The target is a DUF1918 domain-containing protein from Nocardioidaceae.

Target sequence: MDNEPNVILRGGPADGEVRRLPELGEPMPYEDEGGGSITYFDTGETAEQAGVALRVYEPHRRPG

Starting nanobody, numbered sequentially along the chain: QVQLQESGGGLVQPGGSLRLSCAASGFTLFGNLMGWFRQAPGKEREFVAASFSLLGRINYADSVKGRFTISTDNAKNTVYLQMNSLNSGDTAVYYCAAAEGYTAKFYLESKYDYWGQGTQVTVSS

All structures and outcomes here are computed, and real binding may differ.

The first candidate carries K105Q, in CDR3, and is predicted to stick to the target about as well as its parent, the best design so far. The binder's Lys105 lies against target Glu33 and forms a salt bridge with it. Glutamine keeps the packing without the charge, so the bridge seems dispensable. The parent stays.

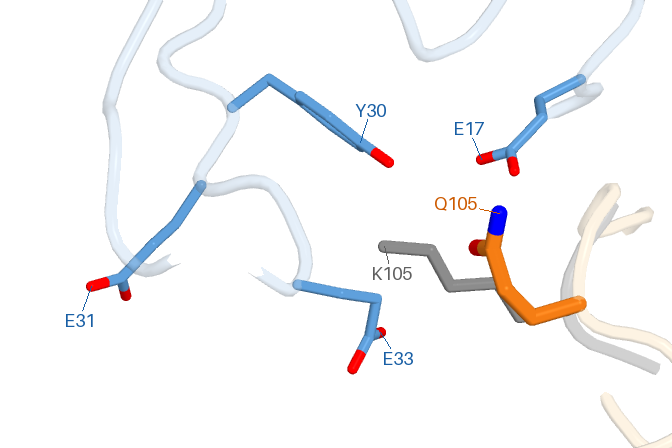
K105Q near target Glu17, Tyr30, Glu31 and Glu33, with the old side chain gray, the new one orange and the target blue. The close-ups each come from a single predicted structure, whose polar contacts are dashed; the text follows the consensus of the predictions, so the two can differ.

The G101L variant's engagement with the target likely fades sharply. Gly101 in CDR3 only grazes target Val18, and with leucine the binder has no reliable placement. The loop may lack room for a side chain here, or may need glycine's backbone freedom.

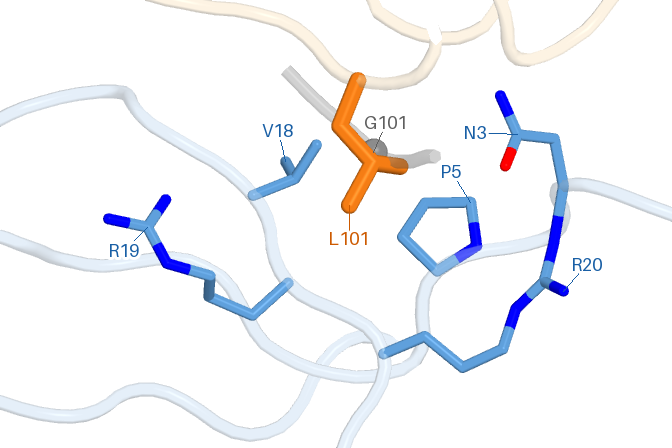
G101L near target Asn3, Pro5, Val18, Arg19 and Arg20.

The model suggests that N32T+L55S leaves affinity lower than before. In the parent, Asn32 in CDR1 hydrogen-bonds to the backbone of target Asn3, and Leu55 in CDR2 rests on target Gln49. Both side chains shrink, but the resulting complex is too uncertain to show which mutation is responsible.

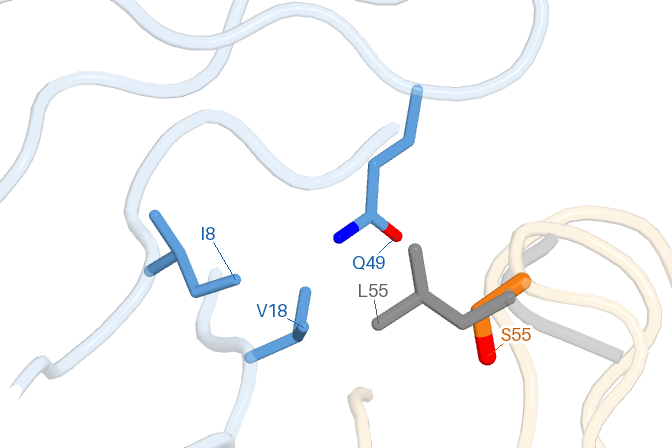
L55S near target Ile8, Val18 and Gln49.

For the binder carrying F52L+L54I, the predicted association is strongly disfavored relative to the parent. Both positions are in CDR2, where Phe52 covers target Val18 and Leu54 nestles against target Gln49 and Val52. The replacements remain hydrophobic, yet no clear binding mode emerges, which hints that shape matters too.

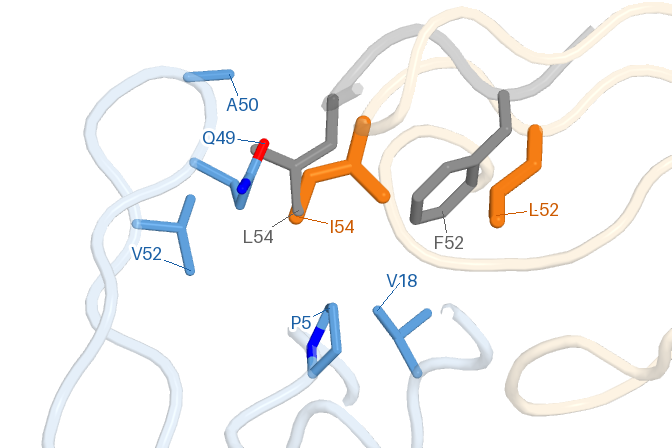
F52L+L54I near target Pro5, Val18, Gln49, Ala50 and Val52.

The predicted affinity of the F52L variant comes out far behind the parent's. This mutation alone is enough to unsettle the complex, so the effect of L54I remains unknown. Leucine probably cannot reproduce the broad, flat surface that phenylalanine offers target Val18.

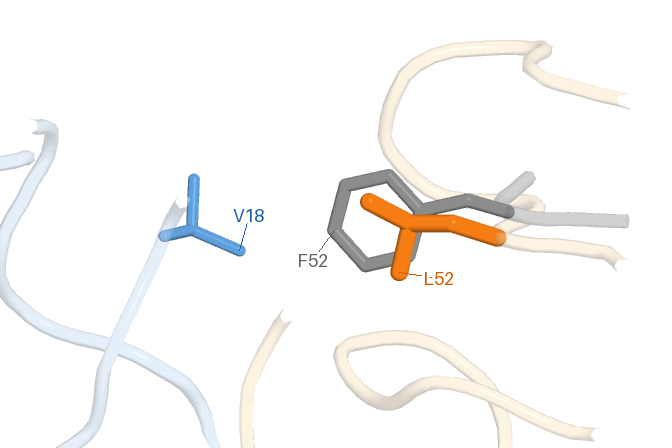
F52L beside target Val18.

For K105H, the predicted effect on binding is neutral. Histidine, like glutamine, stays against target Glu33 without a salt bridge, further evidence that this position need not be charged. Lys105 is retained.

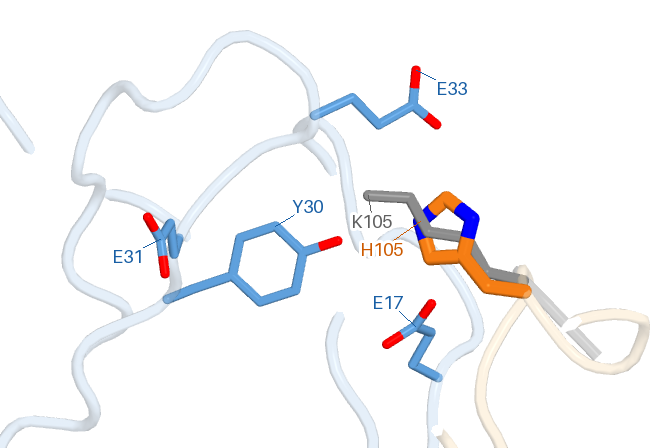
K105H near target Glu17, Tyr30, Glu31 and Glu33.

The binder bearing Y102R is expected to stick less well than the parent. Tyr102 in CDR3 pairs backbone to backbone with Val18 on a target strand, packs against that residue, and hydrogen-bonds through its backbone to target Arg19. Arginine could in principle keep the backbone bonds, but its placement is uncertain, suggesting that the ring helps seat the loop.

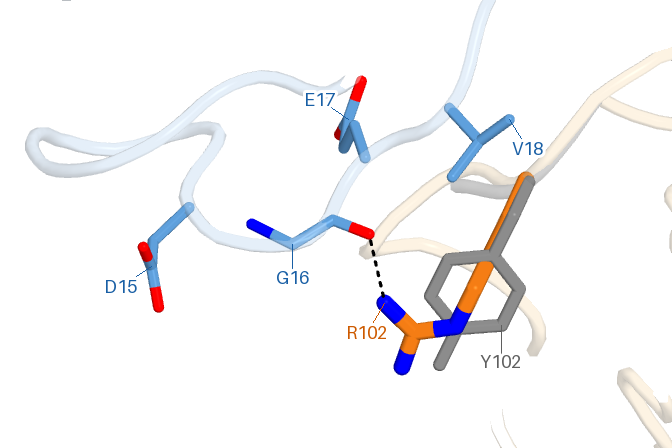
Y102R near target Asp15, Gly16, Glu17 and Val18.

With Y102V, engagement likely fades a great deal. Valine suits strands and is hydrophobic, yet it also gives no dependable complex. It may be too short to cover target Val18 as tyrosine does, whereas arginine's long stem might partly compensate. Tyr102 stays.

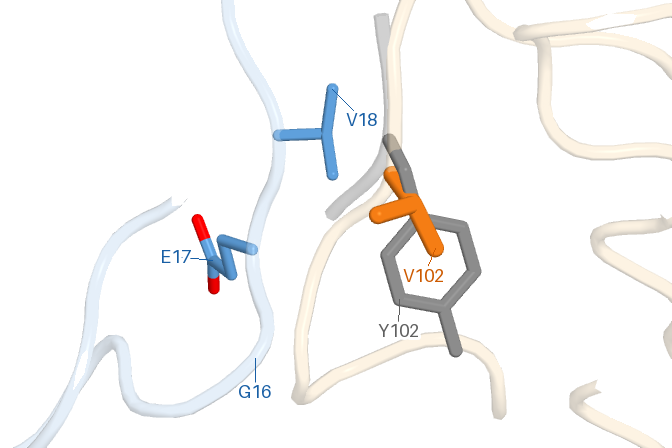
Y102V near target Gly16, Glu17 and Val18.

The model suggests that N32S+R57K leaves affinity higher than before. Ser32 still hydrogen-bonds to target Asn3, while Lys57 in CDR2 gives up arginine's hydrogen bond and packing with target Gly16. Elsewhere, the binder's Leu54 gains contact with target Pro5, and Leu55 with target Val18. A closer hydrophobic fit may explain the gain, though neither mutation can be credited alone. This candidate becomes the parent.

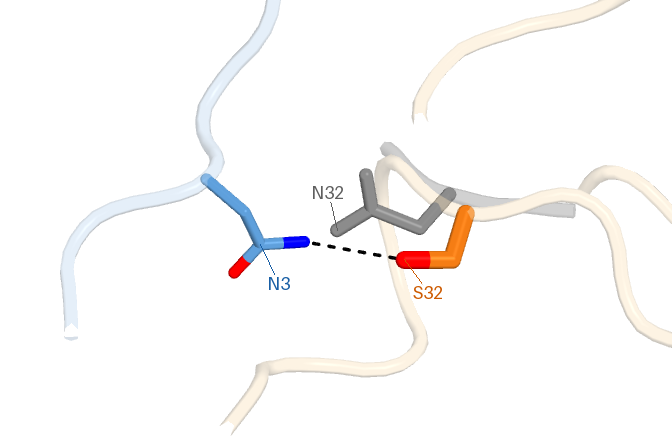
N32S beside target Asn3.

For the binder carrying G31T, the modelled association is disfavored relative to the new parent. Gly31 in CDR1 only brushes target Asn3 and Pro5. Threonine packs against Pro5, but the binder's Leu54 loses that same residue, and Tyr102 loses its bond to target Arg19. The short, branched side chain seems to disturb more than it adds.

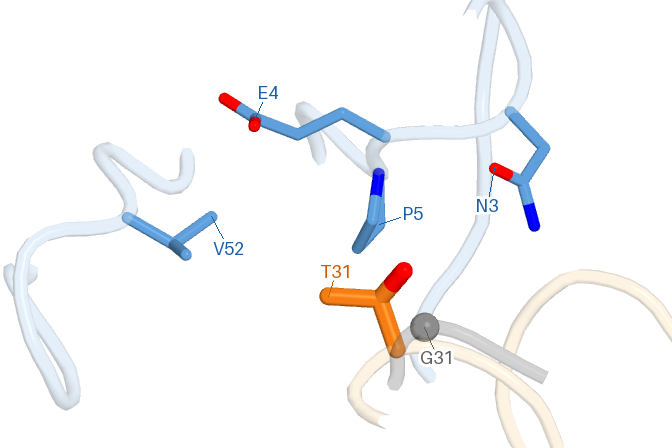
G31T near target Asn3, Glu4, Pro5 and Val52.

The computed affinity of the G31D+L108F variant comes out far behind. Gly31 and the CDR3 residue Leu108 have little contact to lose, the latter just skimming target Glu33, and the candidate finds no settled position. An acid near target Glu4 and Pro5 may be unwelcome, but the added bulk at 108 could also be responsible.

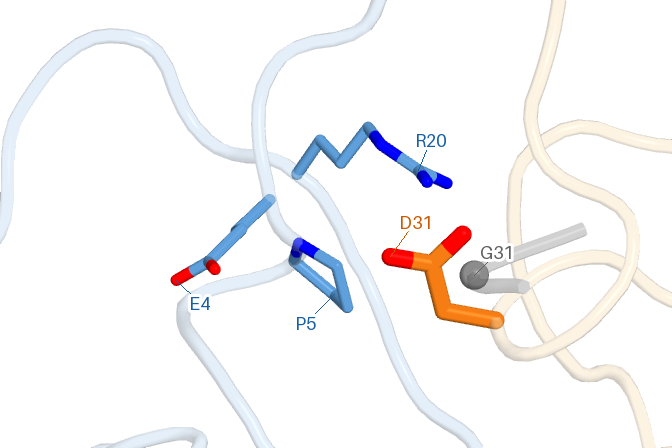
G31D near target Glu4, Pro5 and Arg20.

For A104K, the predicted call is favorable. Ala104 in CDR3 hydrogen-bonds through its backbone to target Glu17. Lysine keeps that bond, packs along target Ala14 and Glu17, and adds hydrogen bonds to the backbone of target Pro13 and Asp15. Its long stem and charged tip appear well suited to reaching the carbonyl oxygens of this acidic loop. The mutation is carried forward.

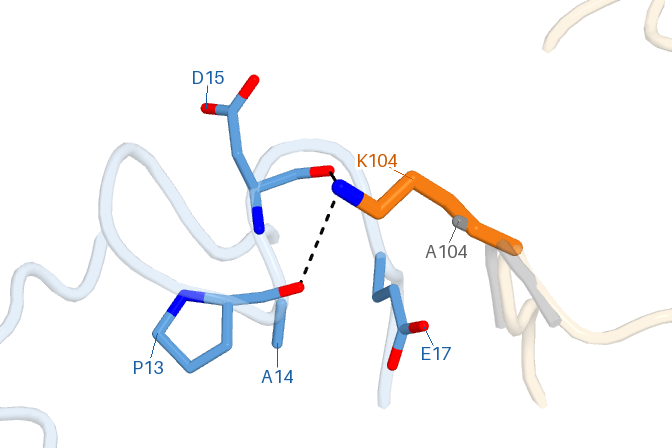
A104K near target Pro13, Ala14, Asp15 and Glu17.

The binder bearing G31Y is predicted to stick better than the parent. Where glycine hardly made contact, tyrosine spreads across target Asn3, Glu4, Pro5 and Val52. The binder's Val2 and Phe27 also now meet target Met1, and Gly26 pairs with its backbone. Unlike threonine, the ring may be broad enough to bridge this surface and steady the target's N-terminus. This is the new parent.

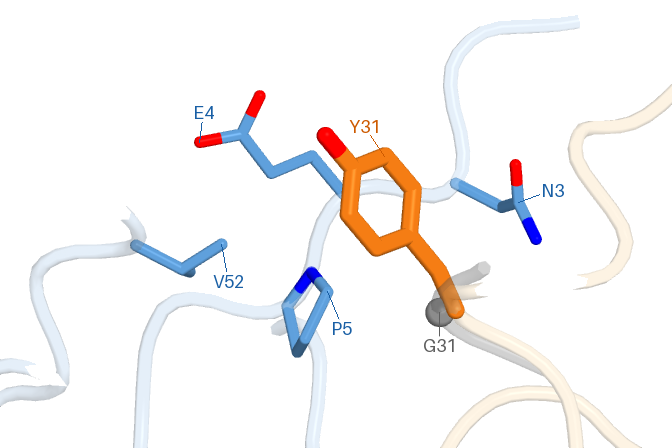
G31Y near target Asn3, Glu4, Pro5 and Val52.

The Y31D+Y107A variant's engagement likely fades steeply. Asp31 forms a salt bridge with target Arg20 but surrenders the ring's packing, while Ala107 in CDR3 loses a faint contact with target Glu33. The binder's hydrogen bonds from Gly26 to target Met1, and from Thr28 and Ser32 to target Asn3, disappear too. The new bridge does not offset these losses, although the two mutations cannot be separated.

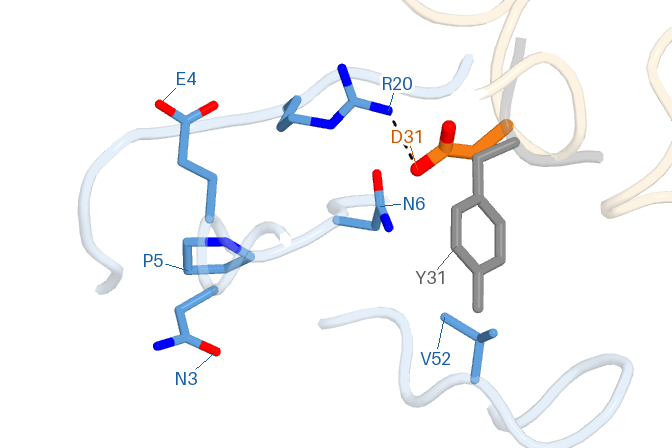
Y31D near target Asn3, Glu4, Pro5, Asn6, Arg20 and Val52.

The model suggests that F27M+E100S leaves affinity about where it was. Phe27 in CDR1 leans on target Met1, and Glu100 in CDR3 on target Asn3. Both replacements make only glancing contact, and the binder's Val2 lets go of Met1. These side-chain contacts apparently contribute little, and the parent is kept.

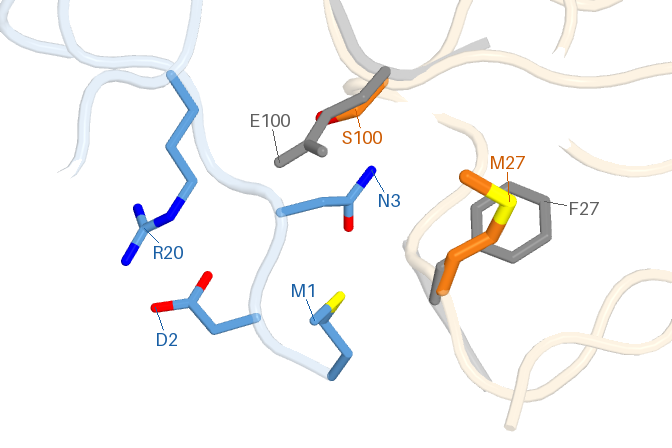
F27M+E100S near target Met1, Asp2, Asn3 and Arg20.

For the binder carrying L54K, the predicted association is heavily disfavored. Leu54 packs against target Pro5, Gln49 and Val52, with a backbone hydrogen bond to Gln49. Lysine retains only Val52, and the binder's contacts with target Met1 vanish as well. A flexible, charged side chain probably fits this largely nonpolar patch poorly, so leucine stays.

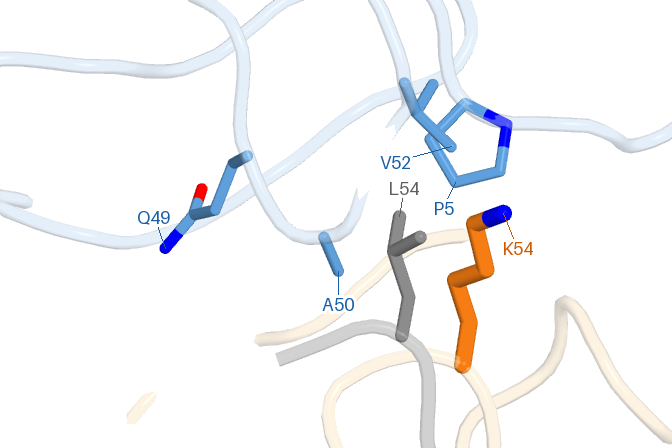
L54K near target Pro5, Gln49, Ala50 and Val52.

The best design overall carries G31Y+N32S+R57K+A104K. It is predicted to bind far better than the starting nanobody, with a confidently modelled interface.

Final sequence: QVQLQESGGGLVQPGGSLRLSCAASGFTLFYSLMGWFRQAPGKEREFVAASFSLLGKINYADSVKGRFTISTDNAKNTVYLQMNSLNSGDTAVYYCAAAEGYTKKFYLESKYDYWGQGTQVTVSS

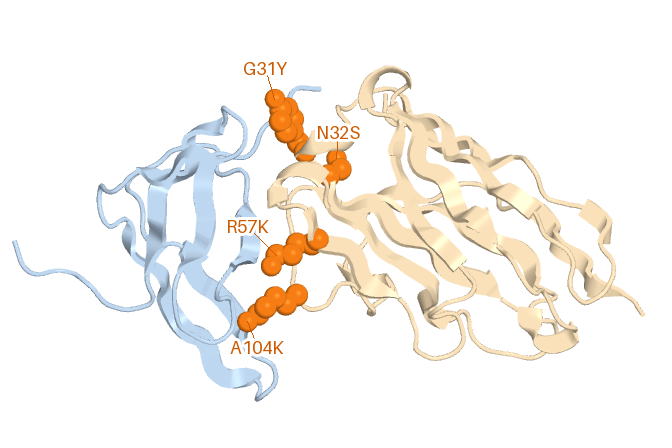
The whole final complex, with the target pale blue, the binder pale orange and the side chains that differ from the start as orange spheres.

Against this target, the predictions favor a binder that pairs with the strand from Glu17 to Arg19 and covers the neighboring nonpolar surface. On the binder, that means aromatic rings at 52 and 102 against target Val18, glycine at 101, and leucine at 54 against target Pro5, Gln49 and Val52. Tyrosine at 31 extends the packing toward the target's N-terminus, and lysine at 104 reaches the backbone of the target loop from Pro13 to Asp15. Serine at 32 and lysine at 57 are favored as a pair, while positions 27, 100 and 105 tolerate the substitutions tried.

The predictions argue against replacing the rings at 52 or 102 with the nonaromatic residues tried, adding bulk at 101, or putting lysine at 54. At 31 they disfavor threonine, and probably aspartate, which appears only alongside other mutations. Overall, well-fitted packing and hydrogen bonds to the target's backbone seem to count for more than salt bridges to its Glu33 or Arg20.